Client: What surface does this nanobody cover on its target, the HicB family antitoxin of a Pantoea type II toxin-antitoxin system?

Consultant: Mostly beta strands and neighbouring loops, with a mix of acidic, polar and hydrophobic side chains. All structures and outcomes here are computed predictions, not measurements.

Client: The target sequence is: MLYYGVVEIDHDKTASGYFPGITGCIFAGNDMREALQDAESALNAHFELMAEKGLSIPEANDIPDIDSGDYGESGLKVVMICVDIDITKYLGKSERINITMPHLLIEKIDRAVGQDSRYTSRSHFIAEAARKELSHR

The starting nanobody is: QVQLQESGGGLVQAGGSLRLSCAASAASSSLAIMGWYRQAPGKERAAAAAATRRGLSDAADSVKGRFTISRDNAKNTVYLQMNSLKPEDTAVYYCAAARAGSSGYGYWGQGTQVTVSS

Backbone model:
């Protein structure tokens, strides 16, 4: 499935981006190449959370209107990107599971959820940590 | 290391307007994206709006056309103009920021309560 993103490139080459219509899905990099790598990871993480909540995955977002508004006038480079994501793995249903954890670890997770934009719930934090650990295999 | 301070919450009648402000302790050039999240009673925290440091902005479908996000980079401040408020907009509103080069919102404010009476 193809999704459109918008990337703003600063004078120092720092790249920052988001996906219009997928509010809250953001990505970044120290340059455009790093940001493009982060864009795919960010979109997969966002869709995994949506699937966990039982929400439908968007089939497509709107093509960004980057020719309107003020964001191109300050010498800021604005680039549209397209990311191809395999959404078939997100079409399954979430399952409720019960786990036990040390109390101090639960407190640290809850604090991190309150202080880190990548996480919206305890369950989301744990699922992301498991995904990262599995990616090392 | 980045502090976010929200202000402007309160009680407002349905159909009314409110403007939230969030001042950041770091320069706006280092904060690639700033946004507003909200958490209604009994609900999970959800994105309401986001803006890049150069003014590209987006809003969630539930508030699109009613809420407008803007950034004042000279003051390191993000605003949320909330118009045509509904009782469903009652929530704690959190300011959030992502540093340039970060893949997520690493910094959050303490939240400000918005209550919309019918």
């Amino acid at each position: 499935m193809l999704y459109y993103g918008v990337v703003e490139i600063d004078h120092d080459k720092t790249a920052s981006g988001y996906f219009p219509g997928i509010t809250g899905c953001i990505f970044a990099g120290n340059d455009m190449r790093e940001a493009l790598q982060d864009a795919e990871s960010a979109l997969n993480a966002h869709f995994e959370l949506m699937a966990e909540k039982g929400l439908s995955i968007p089939e497509a977002n709107d093509i960004p209107d980057i020719d309107s508004g003020d964001y191109g006038e300050s010498g800021l480079k604005v680039v549209m990107i397209c990311v191809d994501i395999d959404i078939t793995k997100y079409l399954g249903k979430s399952e409720r599971i019960n786990i036990t954890m040390p109390h101090l670890l639960i407190e640290k997770i809850d604090r991190a959820v309150g202080q880190d934009s990548r996480y919206t719930s305890r369950s989301h934090f744990i699922a992301e940590a498991a995904r990262k650990e599995l990616s090392h295999r | 290391q980045v502090q976010l301070q929200e202000s402007g919450g309160g009680l407002v009648q349905a159909g009314g307007s409110l403007r939230l402000s969030c001042a950041a302790s770091a320069a706006s050039s280092s904060l690639a994206i700033m946004g507003w999240y909200r958490q209604a009673p009994g609900k999970e925290r959800a994105a309401a709006a986001a803006a890049t440091r150069r003014g590209l902005s987006d809003a969630a479908d539930s508030v699109k056309g009613r809420f407008t996000i803007s950034r004042d980079n000279a003051k390191n401040t993000v605003y949320l103009q909330m118009n045509s408020l509904k009782p469903e907009d009652t929530a704690v509103y959190y300011c959030a920021a992502a540093r340039a080069g970060s893949s997520g919102y690493g910094y959050w404010g303490q939240g400000t309560q918005v209550t919309v009476s019918s």

Numbering is sequential along each chain, not by an antibody scheme, and the parent sequence means the best so far. The first design combines R to K at position 54, D to N at position 58 and G to Y at position 101. In CDR2, R54 rests against target E8 and L76, and D58 hydrogen-bonds to target T23 and the G21 backbone. In CDR3, G101 grazes target T14, A28 and G29. Which direction does predicted binding move?

Consultant: Sharply downward, with no reliable binding pose. No single change can be blamed.

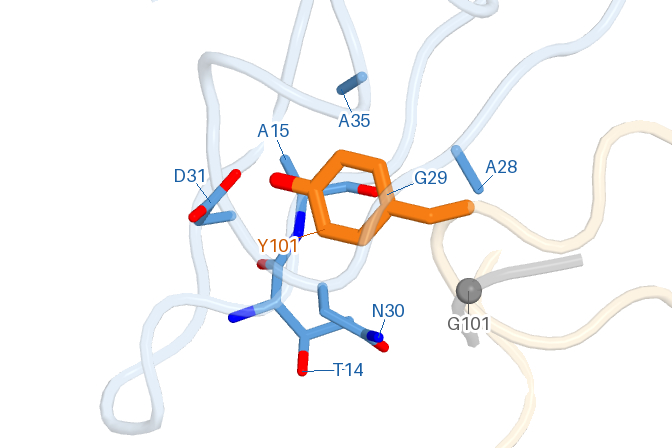
G to Y at position 101 near target T14, A28 and G29, with the old residue gray, the new orange and the target blue. Here and below, any dashes link polar atoms that lie close in one sampled model; the discussion ignores those that don't recur across predictions.

Client: Binder L56 lightly touches target V6, E8, Y18 and Y71. In which direction does L to R at position 56 push modelled binding?

Consultant: Far downward. The placement becomes uncertain, and those light contacts don't explain why.

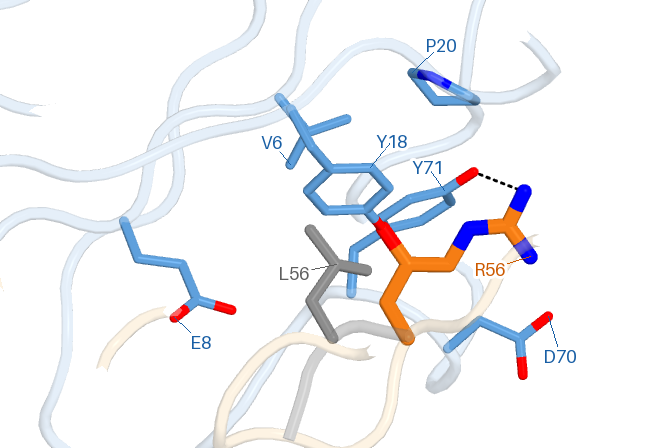
L to R at position 56, with target V6, E8, Y18 and Y71.

Client: Suppose we build D to A at position 58, replacing the partner of target G21 and T23. Would it be expected to beat the parent sequence?

Consultant: Probably not; it would fall far short, lacking a convincing pose. Alanine cannot make aspartate's side-chain hydrogen bonds, which likely anchor CDR2.

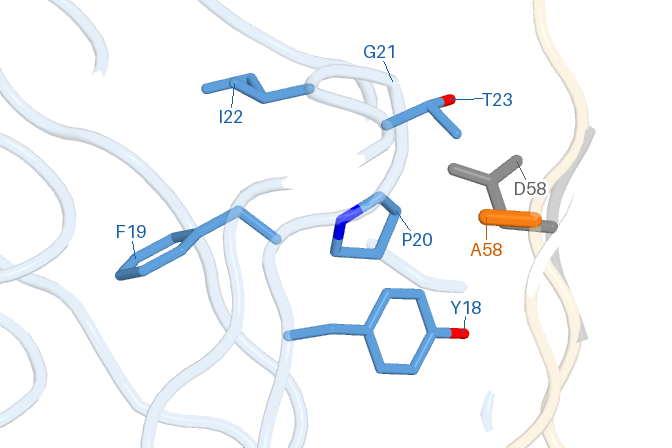
D to A at position 58, with target G21 and T23.

Client: Binder R53 forms a salt bridge with target D10. Where does predicted binding move with R to Y at position 53?

Consultant: Steeply downward. No dependable complex emerges, plausibly because tyrosine offers D10 no positive charge.

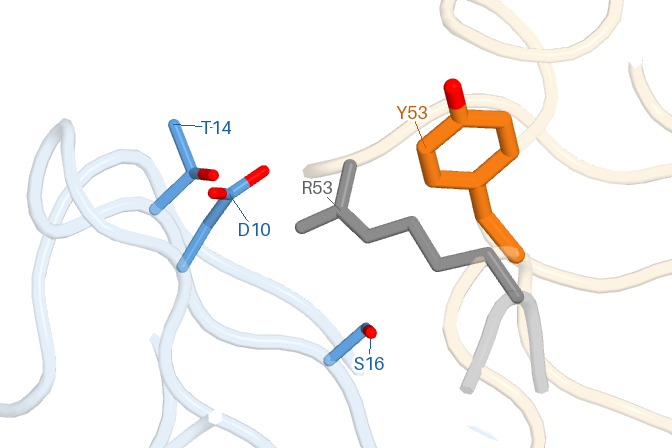
R to Y at position 53, with target D10, T14 and S16.

Client: S29 in CDR1 has no lasting target contact. Which way does S to G at position 29 push computed binding?

Consultant: Downward, leaving the pose in doubt. Contacts don't account for it, though glycine may loosen the loop.

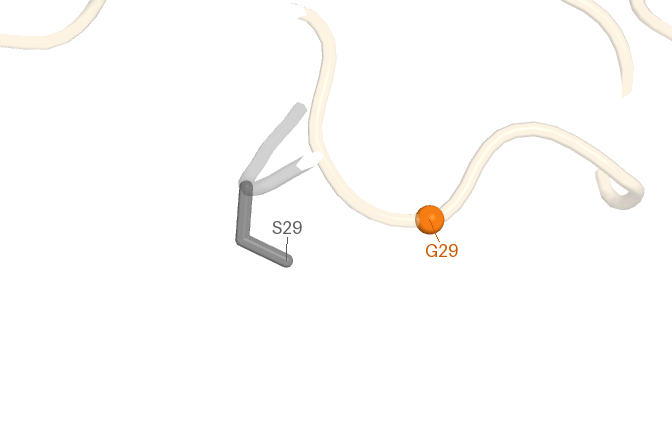
S to G at position 29, with no target residue close enough to draw.

Client: Binder S102 brushes target F27 and A28. Would S to R at position 102 beat the parent sequence?

Consultant: Probably not; they're predicted to be about even. Arginine only skims target A28, apparently adding nothing useful.

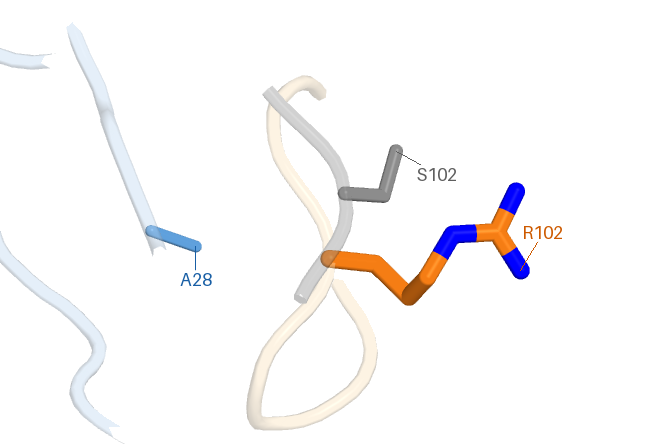
S to R at position 102, with target A28.

Client: Back to the arginine paired with target D10. Which direction does modelled binding move with R to Q at position 53?

Consultant: Downward, though less than with tyrosine, and the pose is again unreliable. Both neutral replacements lose ground, suggesting that the charge matters.

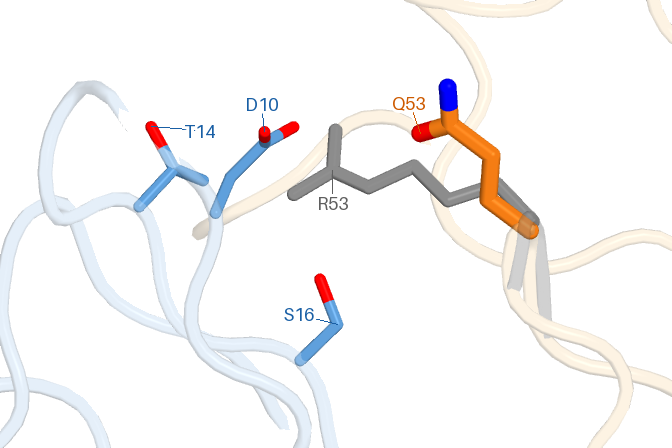
R to Q at position 53, with target D10, T14 and S16.

Client: Now take L to R at position 56, G to P at position 104 and G to A at position 106. Binder L56 grazes the patch around target Y18, G104 skims target I26, and G106 has no stable partner. Which way do they push predicted binding?

Consultant: Far downward, with no clear pose. Replacing glycines could strain CDR3, but the arginine alone already costs this parent sequence heavily.

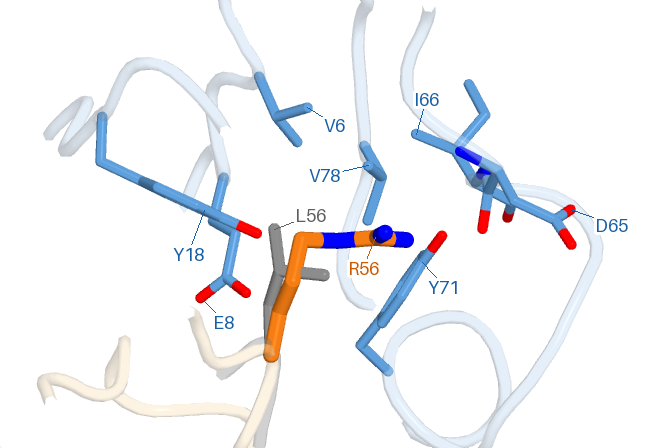
L to R at position 56, with target Y18, D65, I66 and V78.

Client: Binder Y105 lies against target I26. If built, would Y to L at position 105 outdo the parent sequence?

Consultant: Probably not; predicted binding is much weaker and the placement unclear. Leucine is hydrophobic too, so the broad aromatic ring may be what counts.

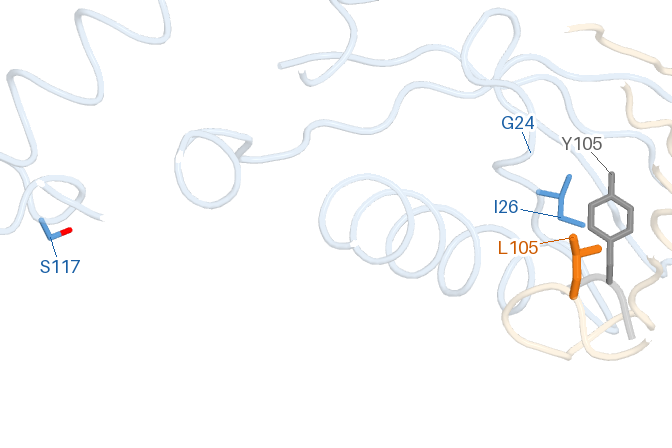
Y to L at position 105, with target G24 and I26.

Client: Binder G106 makes no consistent contact. Where does computed binding move with G to Y at position 106?

Consultant: Downward, without a trustworthy pose. No lost contact explains it; perhaps the loop needs glycine's flexibility.

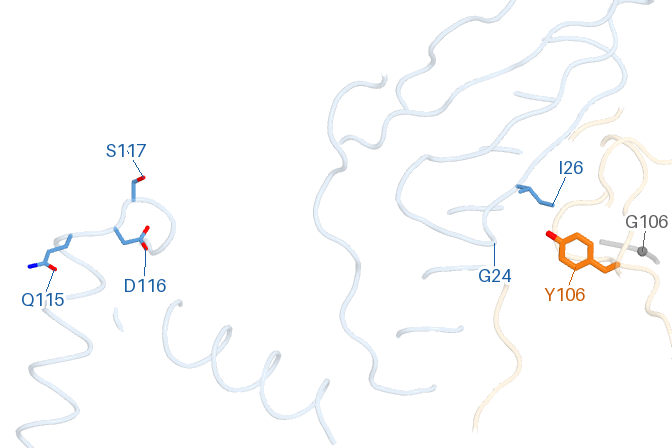
G to Y at position 106, with target G24, I26 and Q115.

Client: Binder Y107 also lacks a regular target partner. Which way does Y to R at position 107 push predicted binding?

Consultant: Downward, and the pose is uncertain. Any role for this tyrosine is probably indirect, such as supporting CDR3.

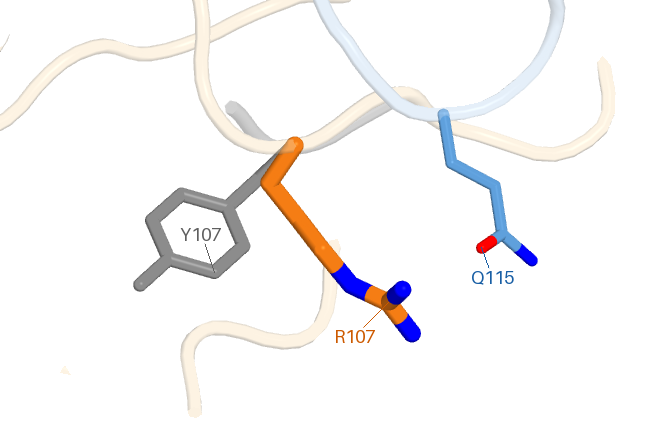
Y to R at position 107, with target Q115.

Client: Binder R54 leans on target E8 and L76. Would R to S at position 54 beat the parent sequence?

Consultant: Most likely, yes, by a wide predicted margin. Serine sits against target E8 and hydrogen-bonds to it. A small polar group seems to fit here better than a long charged one. This becomes the parent sequence.

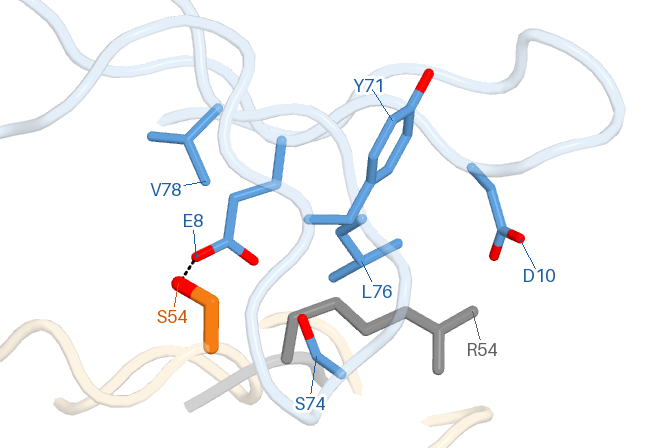
R to S at position 54, with target E8 and L76.

Client: Binder A100 just reaches target T14 and S16. Which direction does modelled binding move with A to K at position 100?

Consultant: Upward. Lysine forms salt bridges with target D10 and D12 and rests on T14, while binder D58 gains contact with target Y18. Pairing with those acids is the likely benefit, and the change is carried forward.

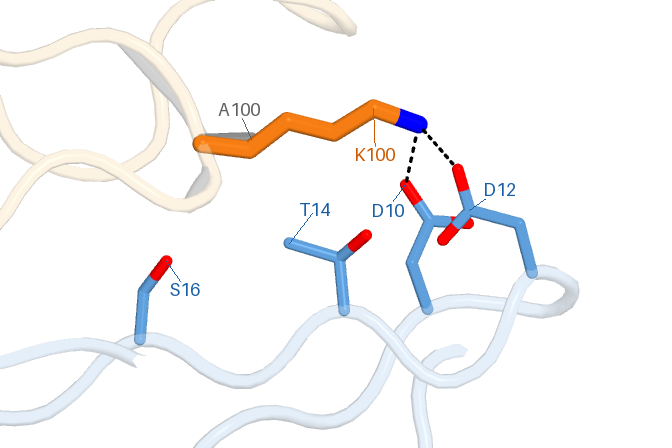
A to K at position 100, with target D10, D12 and T14.

Client: With that lysine bridging target D10 and D12, where does K to H at position 100 push predicted binding?

Consultant: Downward. Histidine contacts target D10, T14, A15 and S16, hydrogen-bonding to S16 and the T14 backbone, but the salt bridges vanish. Binder S54, D58 and A60 also lose contacts with target Y71, Y18 and T23, respectively. A mostly neutral ring seems a poor substitute for charge, so lysine stays.

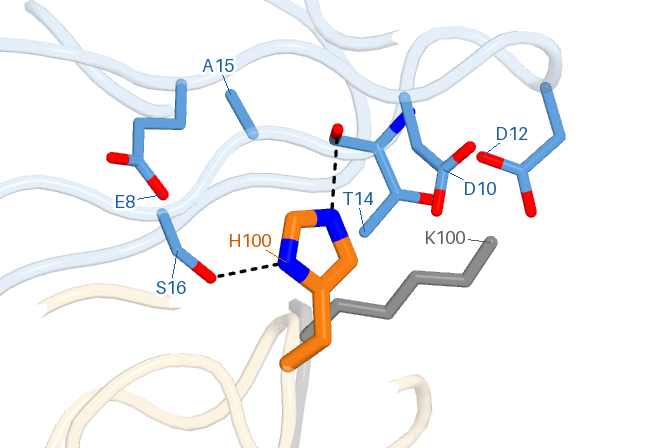
K to H at position 100, with target D10, D12, T14 and S16.

Client: Consider L to R at position 56, S to T at position 57 and S to T at position 102. Binder L56 now rests on target Y18 and D70, S57 brushes target Y18, and S102 grazes target F27 and A28. Would this design beat the parent sequence?

Consultant: Most likely, yes; predicted binding improves, and all three are kept. Binder R56 lies against target Y18, I66 and V78 and hydrogen-bonds to the D65 backbone, while the threonines only skim target Y18 and A28. Binder S103 gains a hydrogen bond to target D38, and binder K100 loses its contact with target T14. Arginine's long stem and polar tip may suit this patch, but it fares badly in the starting sequence. Its effect probably depends on the other changes, and none earns sole credit.

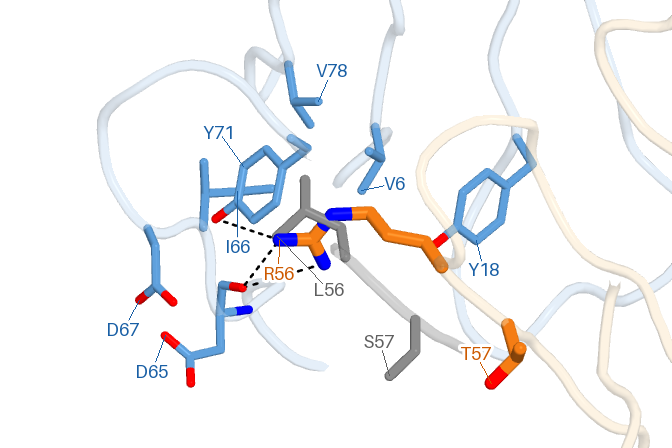
L to R at position 56 and S to T at position 57, with target Y18, D65, I66 and V78.

Client: Binder S103 hydrogen-bonds to target D38. Which direction does computed binding move with S to K at position 103?

Consultant: Nowhere; it stays about flat. Lysine touches target D38 without a salt bridge, perhaps an even trade for the hydrogen bond. Serine stays.

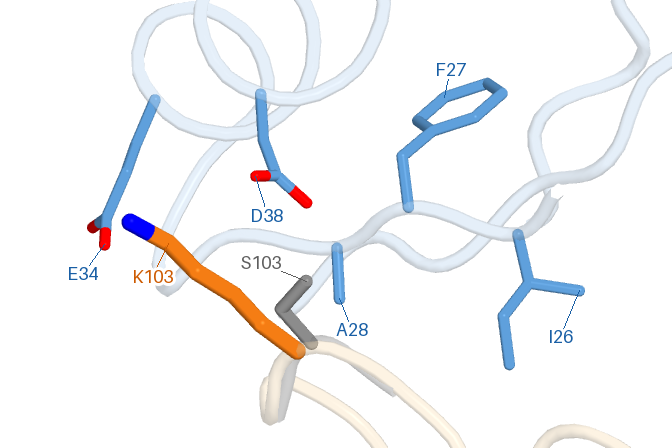
S to K at position 103, with target E34 and D38.

Client: Which design is best overall?

Consultant: The one carrying S54, R56, T57, K100 and T102. It has a confidently modelled interface and is predicted to bind far better than the start.

Its sequence is: QVQLQESGGGLVQAGGSLRLSCAASAASSSLAIMGWYRQAPGKERAAAAAATRSGRTDAADSVKGRFTISRDNAKNTVYLQMNSLKPEDTAVYYCAAARKGTSGYGYWGQGTQVTVSS

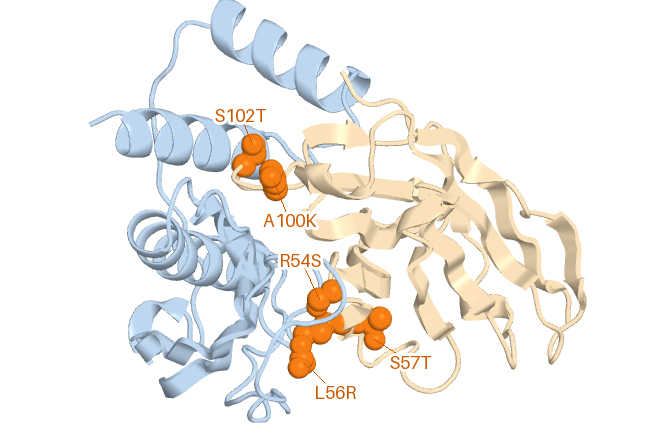
The whole final complex, with the target pale blue, the binder pale orange and side chains that differ from the start as orange spheres.

Client: So what does this target want from a binder?

Consultant: The predictions favor positive side chains at binder positions 53, facing target D10, and 100, facing target D10 and D12. Beside target E8, however, they prefer a small hydrogen-bonding serine at binder position 54. They also favor binder D58 for target G21 and T23, and aromatic Y105 against target I26. Binder R56 is favored only in the company of other changes. Binder I33, E44, A47 and T52 contribute contacts too, though no design tests them.

They argue against neutralizing binder positions 53 or 100, removing the carboxylate at 58, or trading the ring at 105 for leucine. Added positive charge at 102 or 103 brings no expected gain. Binder S29, G106 and Y107 are best kept, since replacing them weakens predicted binding even though they have no lasting contact with the target.